The target was a transferase from Streptomycetaceae, with the sequence: MLLRTVAAAKPGGVVAESGTGSGVGTAWLHSGLGVGARLVTVERDQELARRAAGVFAGDSRVSVLTGDWRLLEPHAPFDVFFCDGGGKRDDPGRVVELLAPGGILVLDDFTPSAEWPPRFDGEVDDLRLFYLTHPDLDATEVLTTPASSAIVAARRQAPR

The starting design was a 64-residue minibinder: MRIKLDPSSEDFREEARRAFRELYERYGLPPAVIIAMAFEEVENPDLADEIYEVGKEFMEEVRQ

This is the structural model for those sequences.
């Protein structure tokens, strides 16, 4: 439901997803997709990508790419980027660069931390800290379940 | 919310059809979300193909 809301907030935008998987995130994004918007998702596993493509075959606004997450790059800048596959950990700076000004980044699957800076497995979680303190992002962490959280961030528009 | 499907059921298609209808009618989930949740639950490739076929039928039914 978070993804539906974020997609709906960008009705003419480019909505991107890294890591289609079984298509749950893709489907939630799609459920909020505006008439003039486009959804591009990428999946490395050819069979998973084929299945997702089949589900959305009747909607020309949806493209399912098979391959590495960097196949999304020609479609940037993104008004919404749900980065649940490649990119989040292996090139976080690039993930931020691909956002449009005012674009929304969603990063899922964190374990909530009661401390600041956030910790995971007894150590400061440098990845989470990178996003939460990034100078180009207005970022926050929200609980998605009692045991999991997501980062939601807006790319700052250039100050005048 | 998770969808529960018995991969060993001889009535798998009918059970899937009932579960999809319930999620759609009772909880208002988008059909594509329901189908994707079913894919996530099942590991067997043959059952994944059945989910796809039942899901396509279901999506067509609710469009009408």
């Amino acid at each position: 439901m978070l993804l539906r809301t974020v997609a709906a907030a960008k009705p003419g935008g480019v909505v991107a997803e890294s890591g289609t998987g079984s298509g749950v995130g893709t489907a939630w994004l799609h459920s909020g997709l505006g008439v003039g918007a486009r959804l591009v998702t990428v999946e490395r596993d050819q069979e998973l990508a084929r299945r997702a493509a089949g589900v959305f075959a009747g909607d020309s606004r949806v493209s399912v790419l098979t391959g590495d997450w960097r196949l999304l790059e020609p479609h940037a800048p993104f008004d919404v980027f749900f980065c649940d596959g490649g990119g989040k950990r292996d090139d976080p700076g690039r993930v931020v660069e691909l956002l449009a000004p005012g674009g929304i980044l969603v990063l899922d699957d964190f374990t909530p931390s009661a401390e600041w800076p956030p910790r995971f497995d007894g150590e400061v979680d440098d990845l989470r800290l990178f996003y939460l303190t990034h100078p180009d992002l207005d970022a926050t962490e929200v609980l998605t379940t009692p045991a999991s959280s997501a980062i939601v961030a807006a790319r700052r528009q250039a100050p005048r | 919310m998770r969808i529960k499907l018995d991969p060993s059921s001889e009535d798998f298609r009918e059970e899937a059809r009932r579960a999809f209808r319930e999620l759609y009618e009772r909880y208002g989930l988008p059909p594509a979300v329901i189908i994707a949740m079913a894919f996530e639950e099942v590991e067997n490739p043959d059952l994944a193909d059945e989910i796809y076929e039942v899901g396509k039928e279901f999506m067509e039914e609710v469009r009408q």

The site was largely helical, with a hydrophobic surface formed by target Val24, Ala27, Trp28, Val55 and Phe56. Beside it lay the target's loop residues Ser22 and Gly23 and its positively charged Arg50 and Arg51. The binder met this site with a loop and its second and third helices. All structures and changes in binding described here were computed, and none was measured experimentally. Each trial mutated the best design so far, called the incumbent, and was compared with it.

## Trial 1: M37V and D49W

Combining M37V with D49W sharply decreased predicted affinity. In the binder's second helix, Val37 sat more firmly against target Val24 than methionine had. In the third, Trp49 gave up aspartate's salt bridge to target Arg50 and only grazed Arg51. Losing that charge pair may have outweighed relief from the nearby like charge of target Glu47.

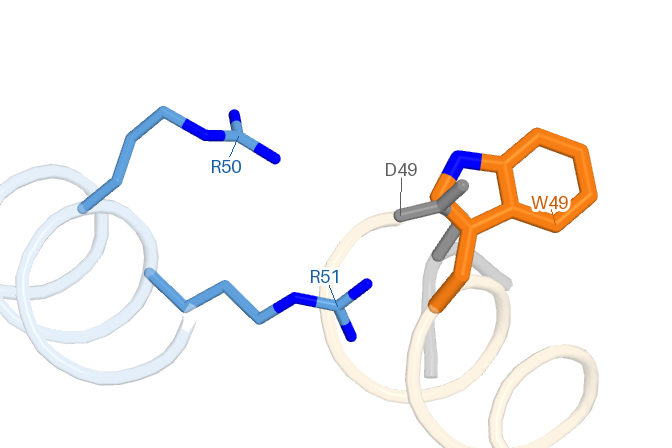
D49W near target Arg50 and Arg51, with the old side chain gray, the new one orange and target residues blue. Throughout, dashed lines are the polar contacts of just the one model drawn; the description keeps to bonds found in a majority of the models.

## Trial 2: A36L and P45Y

With A36L and P45Y, predicted affinity decreased. Binder Ala36, in the second helix, had rested against target Gly23 and Val24, and leucine reached Val55 and Phe56 as well. Binder Tyr45, like the proline before it, only brushed target Arg51. The added contacts brought no net benefit, perhaps because leucine crowded a closely fitting spot.

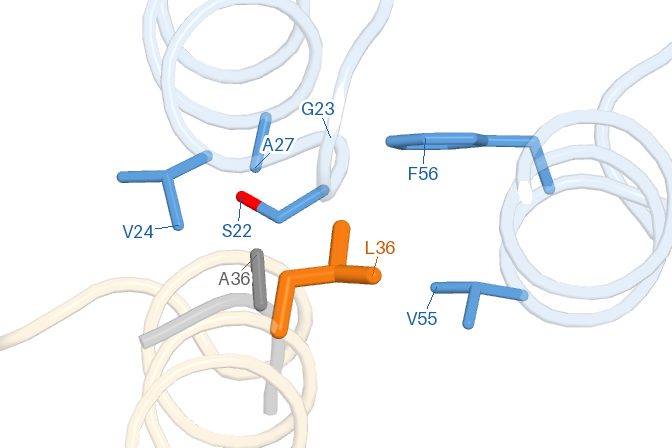
A36L among target Gly23, Val24, Val55 and Phe56.

## Trial 3: P30A and F39Y

The mutations P30A and F39Y lowered predicted affinity. Pro30 in the binder's loop had lain against target Trp28 and Ser31, whereas alanine kept only a faint contact with Ser31. Binder Tyr39 retained phenylalanine's contact with target Arg51 and added Ser22. Proline rings pair well with aromatic faces, so that loss plausibly contributed.

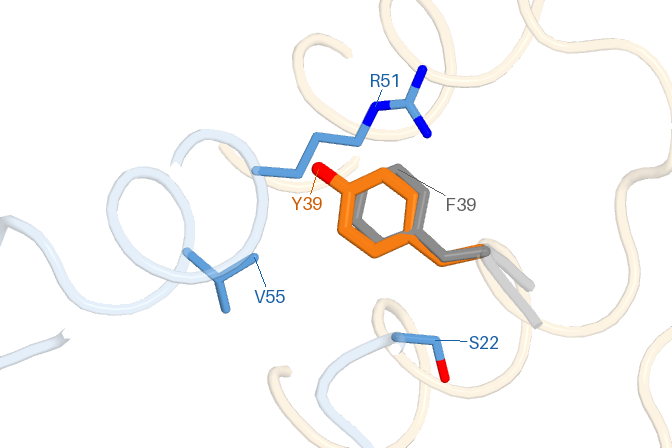
F39Y beside target Ser22, Arg51 and Val55.

## Trial 4: A32F and M59I

Predicted affinity was essentially unchanged by A32F and M59I. Early in the binder's second helix, Phe32 extended alanine's contact with target Phe56 to His30 and Val55. In the third helix, Ile59 lost methionine's marginal contact with target Val55. The wider contact yielded no evident advantage, and the starting design remained the incumbent.

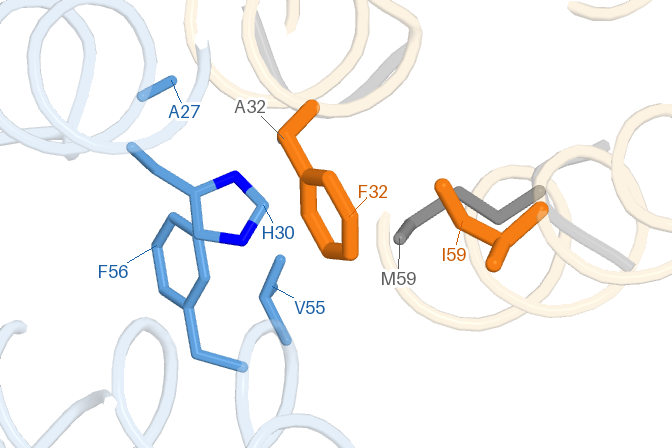
A32F and M59I with target His30, Val55 and Phe56.

## Trial 5: V33A and F39W

Pairing V33A with F39W decreased predicted affinity. Binder Val33 had covered target Ala27 and Trp28, but alanine reached only Trp28. Binder Trp39 added target Ser22 and Leu48 to the existing Arg51 contact. Thinner hydrophobic packing at position 33 may have been costly, although the bulky tryptophan could also have contributed.

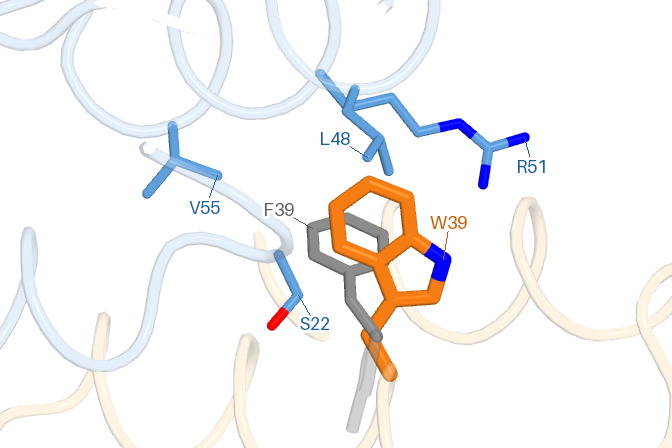
F39W near target Ser22, Leu48 and Arg51.

## Trial 6: A32L and M59L

With A32L and M59L, predicted affinity increased, and both mutations entered the incumbent. Binder Leu32 met target Phe56, as alanine had, while Leu59 lost the faint contact with target Val55. Elsewhere, binder Phe39 gained target Val55, binder Glu40 settled against target Ser22 and Val24, and binder Asp49 no longer lay close to target Glu47. Leucine may have fitted the aromatic surface better, but neither mutation was tested alone.

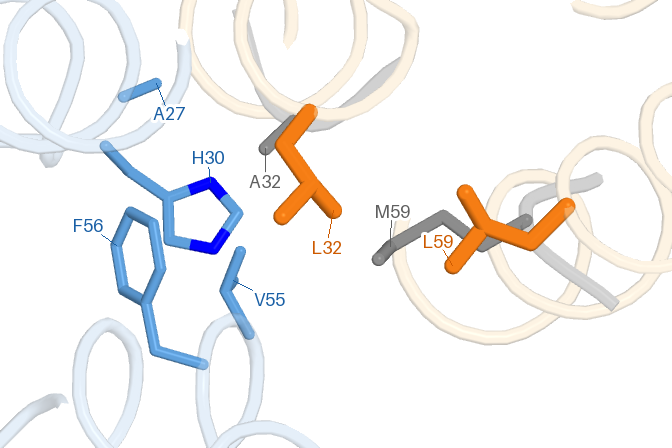
A32L and M59L with target Ala27, His30, Val55 and Phe56.

## Trial 7: A36V and Y52H

A36V and Y52H brought a large decrease in predicted affinity from the new incumbent. Binder Val36 kept target Gly23 and Val24 and added Val55, while His52 lost tyrosine's light contact with target Gly54. Binder Glu40 left target Val24 and formed a hydrogen bond to Ser22. Valine branches close to the backbone and may have disturbed the seating of the helix.

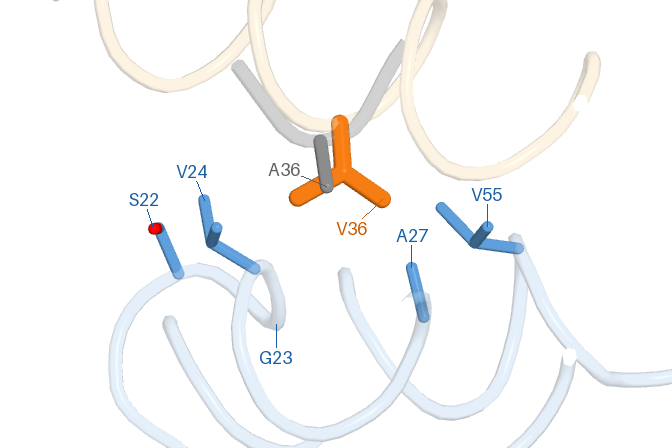
A36V among target Gly23, Val24 and Val55.

## Trial 8: E40F and A48L

Predicted affinity fell with E40F and A48L. Binder Glu40 had contacted target Ser22 and Val24, but phenylalanine kept only Ser22. Binder Leu48 lay against target Arg51 just as alanine had. Both enlarged hydrophobic side chains thus faced polar residues, which probably offered them little reward.

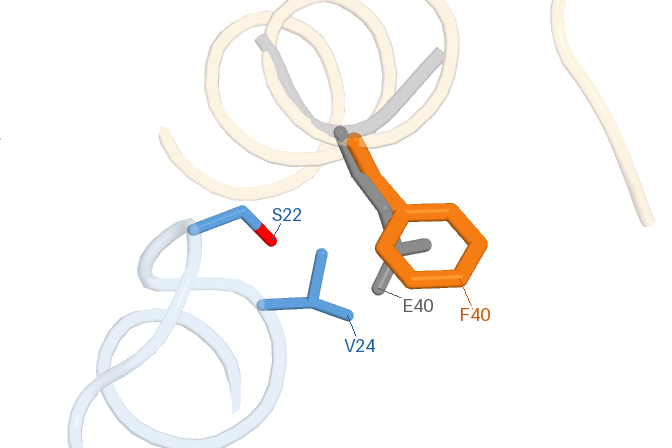
E40F beside target Ser22 and Val24.

## Trial 9: F39D and Y52F

Together, F39D and Y52F greatly decreased predicted affinity. Binder Asp39 exchanged phenylalanine's contact with target Val55 for a salt bridge and a backbone hydrogen bond to Arg51. Binder Phe52 pressed closer to target Gly54 than tyrosine had. The new polar bonds may not have repaid the cost of stripping water from aspartate and losing a hydrophobic contact.

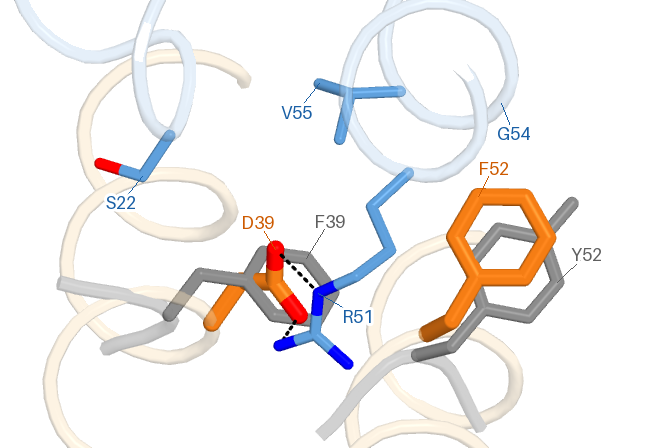
F39D and Y52F with target Arg51, Gly54 and Val55.

## Trial 10: L29E and L32F

After L29E and L32F, predicted affinity dropped steeply. Binder Leu29 and Leu32 had rested on target Trp28 and Phe56, respectively. The mutant could not be placed reliably, so its contacts were unknown. Since Phe32 had been tolerated in trial 4, a charge introduced beside target Trp28 was the likelier cause.

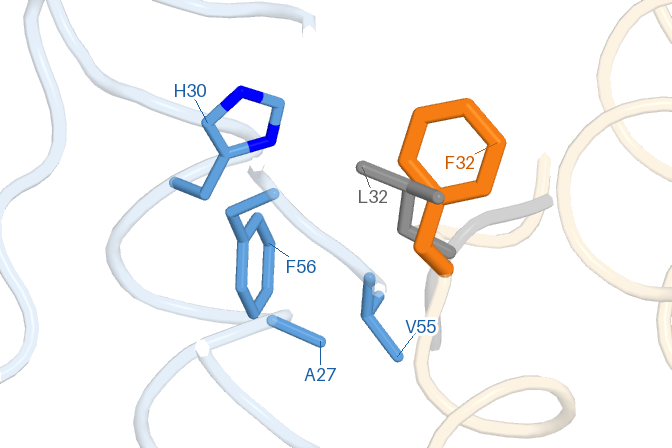
L32F with target His30, Val55 and Phe56.

## Trial 11: V33P and E40D

V33P with E40D decreased predicted affinity by a wide margin. Binder Pro33 preserved the contacts with target Ala27 and Trp28, and binder Asp40 kept target Ser22 and Val24 while adding a hydrogen bond to Ser22. These contacts did not explain the result. Proline, which lacks a backbone amide hydrogen, may have strained the second helix.

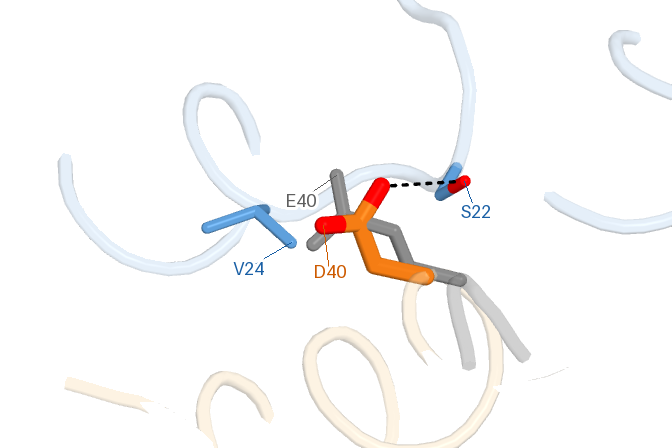
E40D beside target Ser22 and Val24.

## Trial 12: A36S and F39M

The pair A36S and F39M reduced predicted affinity. Binder Ser36 retained alanine's contacts and formed a hydrogen bond to the backbone of target Gly23. Binder Met39 kept target Val55 and added Arg51. The contacts alone did not account for the decrease, though burying a hydroxyl can cost more than its hydrogen bond returns.

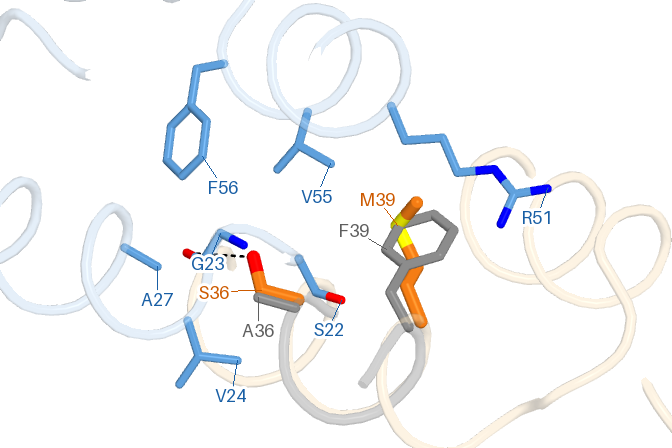
A36S and F39M near target Gly23, Val24, Arg51 and Val55.

## Trial 13: I3F and F39Y

Predicted affinity decreased when I3F accompanied F39Y. Binder position 3, in a loop, had no stable target contact before or after. Binder Tyr39 kept target Val55 and added Arg51. Tyrosine had now appeared in two unfavorable pairs, suggesting that its hydroxyl was poorly accommodated, although Phe3 could have affected the binder's own fold.

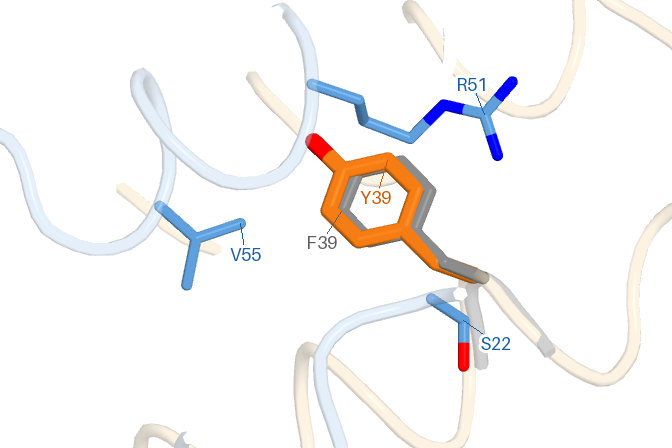
F39Y near target Ser22, Arg51 and Val55.

## Trial 14: A36Q and A48R

A36Q and A48R produced a steep decrease in predicted affinity. Binder Ala36 had fitted against target Gly23 and Val24, and binder Ala48 against target Arg51, but the mutant had no dependable modelled arrangement. Crowding by glutamine and repulsion between the arginines were both plausible causes.

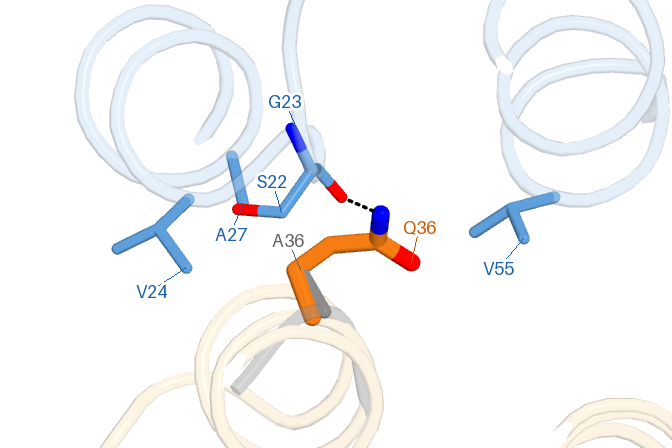
A36Q with target Gly23, Val24 and Ala27.

## Trial 15: E40Q and Y52H

E40Q and Y52H left predicted affinity about level, and the incumbent stood. Binder Gln40 preserved the contacts with target Ser22 and Val24, suggesting that a charge was unnecessary there. Binder His52 again lost the slight contact with target Gly54. Its tolerance here pointed to A36V as the main liability in trial 7.

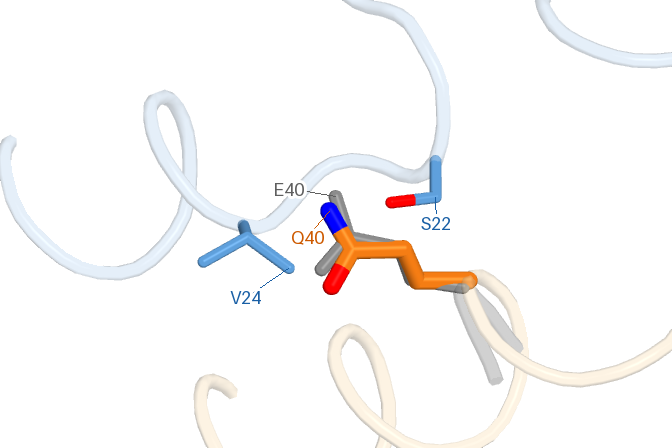
E40Q beside target Ser22 and Val24.

## Trial 16: L29A and F39M

Introducing L29A and F39M lowered predicted affinity. Binder Ala29 no longer reached target Trp28, while Met39 again added target Arg51 to Val55. Binder Met1 came against target Trp28, and binder Asp49 formed a salt bridge with target Arg50, apparently without compensating. The shortened loop side chain was a plausible cause, but Met39 had also featured in an earlier decrease.

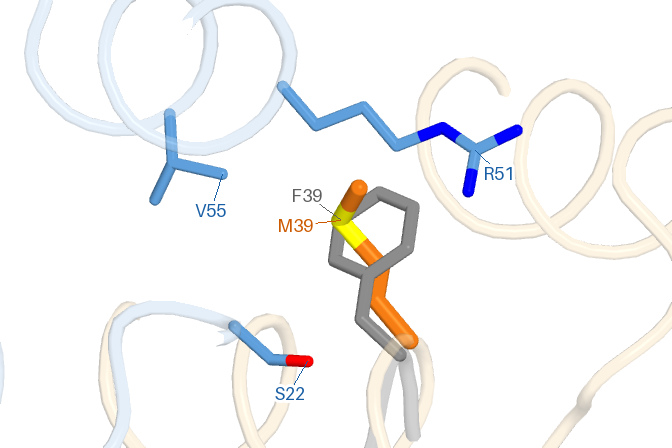
F39M near target Ser22, Arg51 and Val55.

## Trial 17: L29Q and L32I

With L29Q and L32I, predicted affinity fell sharply. Binder Gln29 only skimmed target Trp28, where leucine had rested, while Ile32 kept target Phe56 and added Ala27. Binder Glu40 also lost target Ser22, and binder Asp49 approached the like charge of target Glu47. The result was consistent with a need for hydrophobic cover on the target's tryptophan.

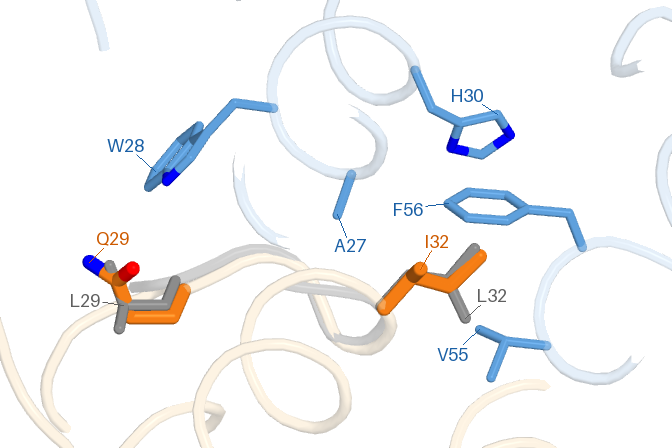
L32I and L29Q with target Ala27, Trp28 and Phe56.

## Trial 18: L29V and L32A

The mutations L29V and L32A decreased predicted affinity. Binder Val29 lost steady contact with target Trp28, suggesting that this position needed reach as well as hydrophobicity. Binder Ala32 still met target Phe56, but it reversed a mutation from trial 6 and may have shared responsibility.

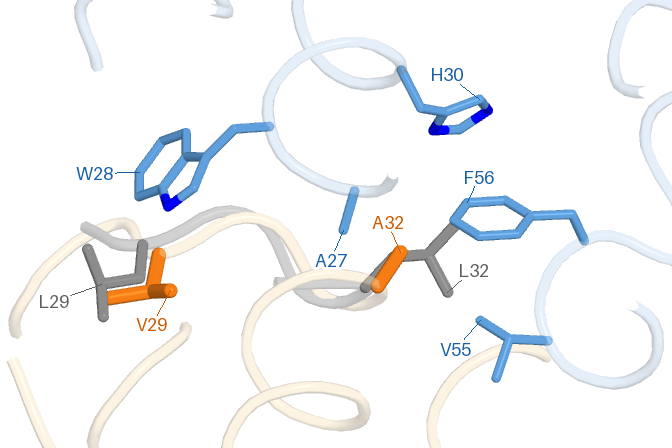
L32A and L29V with target Trp28, His30 and Phe56.

## Trial 19: F39L and Y52E

Pairing F39L with Y52E increased predicted affinity, and both were retained. Binder Leu39 touched target Ser22 and Val55 only lightly, where phenylalanine had lain firmly on Val55. Binder Glu52 traded tyrosine's marginal contact with target Gly54 for packing and a salt bridge with Arg51, which also gained a backbone hydrogen bond from binder Pro45. The charge pair offered a likely explanation, although its effect was not separated from that of leucine.

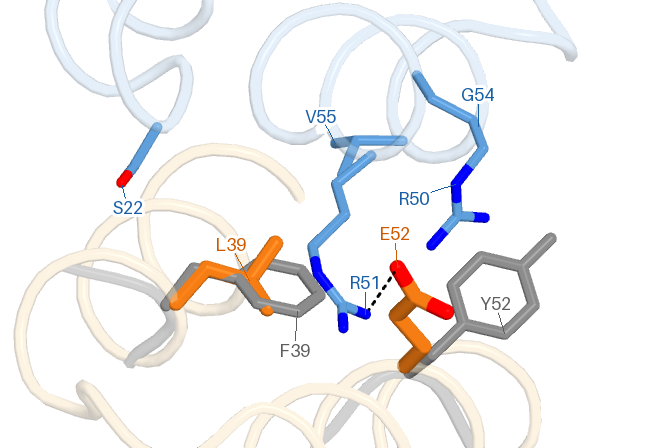
F39L and Y52E near target Ser22, Arg51, Gly54 and Val55.

## The resulting design

The best design carried A32L, F39L, Y52E and M59L, with a confidently modelled interface and much higher predicted affinity than the start. Its sequence was: MRIKLDPSSEDFREEARRAFRELYERYGLPPLVIIAMALEEVENPDLADEIEEVGKEFLEEVRQ

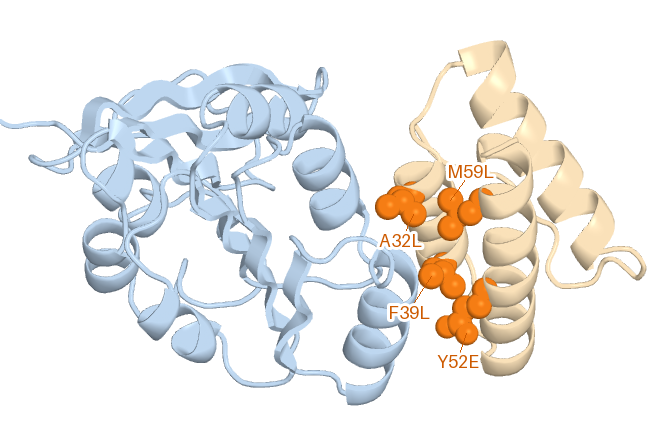
The final complex, with the target pale blue, the binder pale orange and the side chains that differ from the start as orange spheres.

Because mutations came in pairs, preferences at single positions remained inferences. The predictions favored hydrophobic cover for the target's aromatic residues: binder Leu29, Pro30 and Val33 around target Trp28, and binder Leu32 against target Phe56 and His30. They also favored a small alanine at binder position 36, facing target Gly23 and Val24, since every larger replacement accompanied a decrease. At binder position 40, either glutamate or glutamine suited target Ser22 and Val24.

Around target Arg51, the preferred arrangement placed negative charge on the binder's third helix, where Asp49 and Glu52 formed salt bridges, with a small Ala48 alongside and leucine at position 39. The predictions disfavored designs with shorter or polar residues at binder position 29, alanine or proline at 33, aspartate or enlarged aromatics at 39, and bulky replacements at 48 or 49. Extra contacts and hydrogen bonds alone were a poor guide to predicted affinity, which appeared to depend more on side chains of the right size and polarity for their part of the site.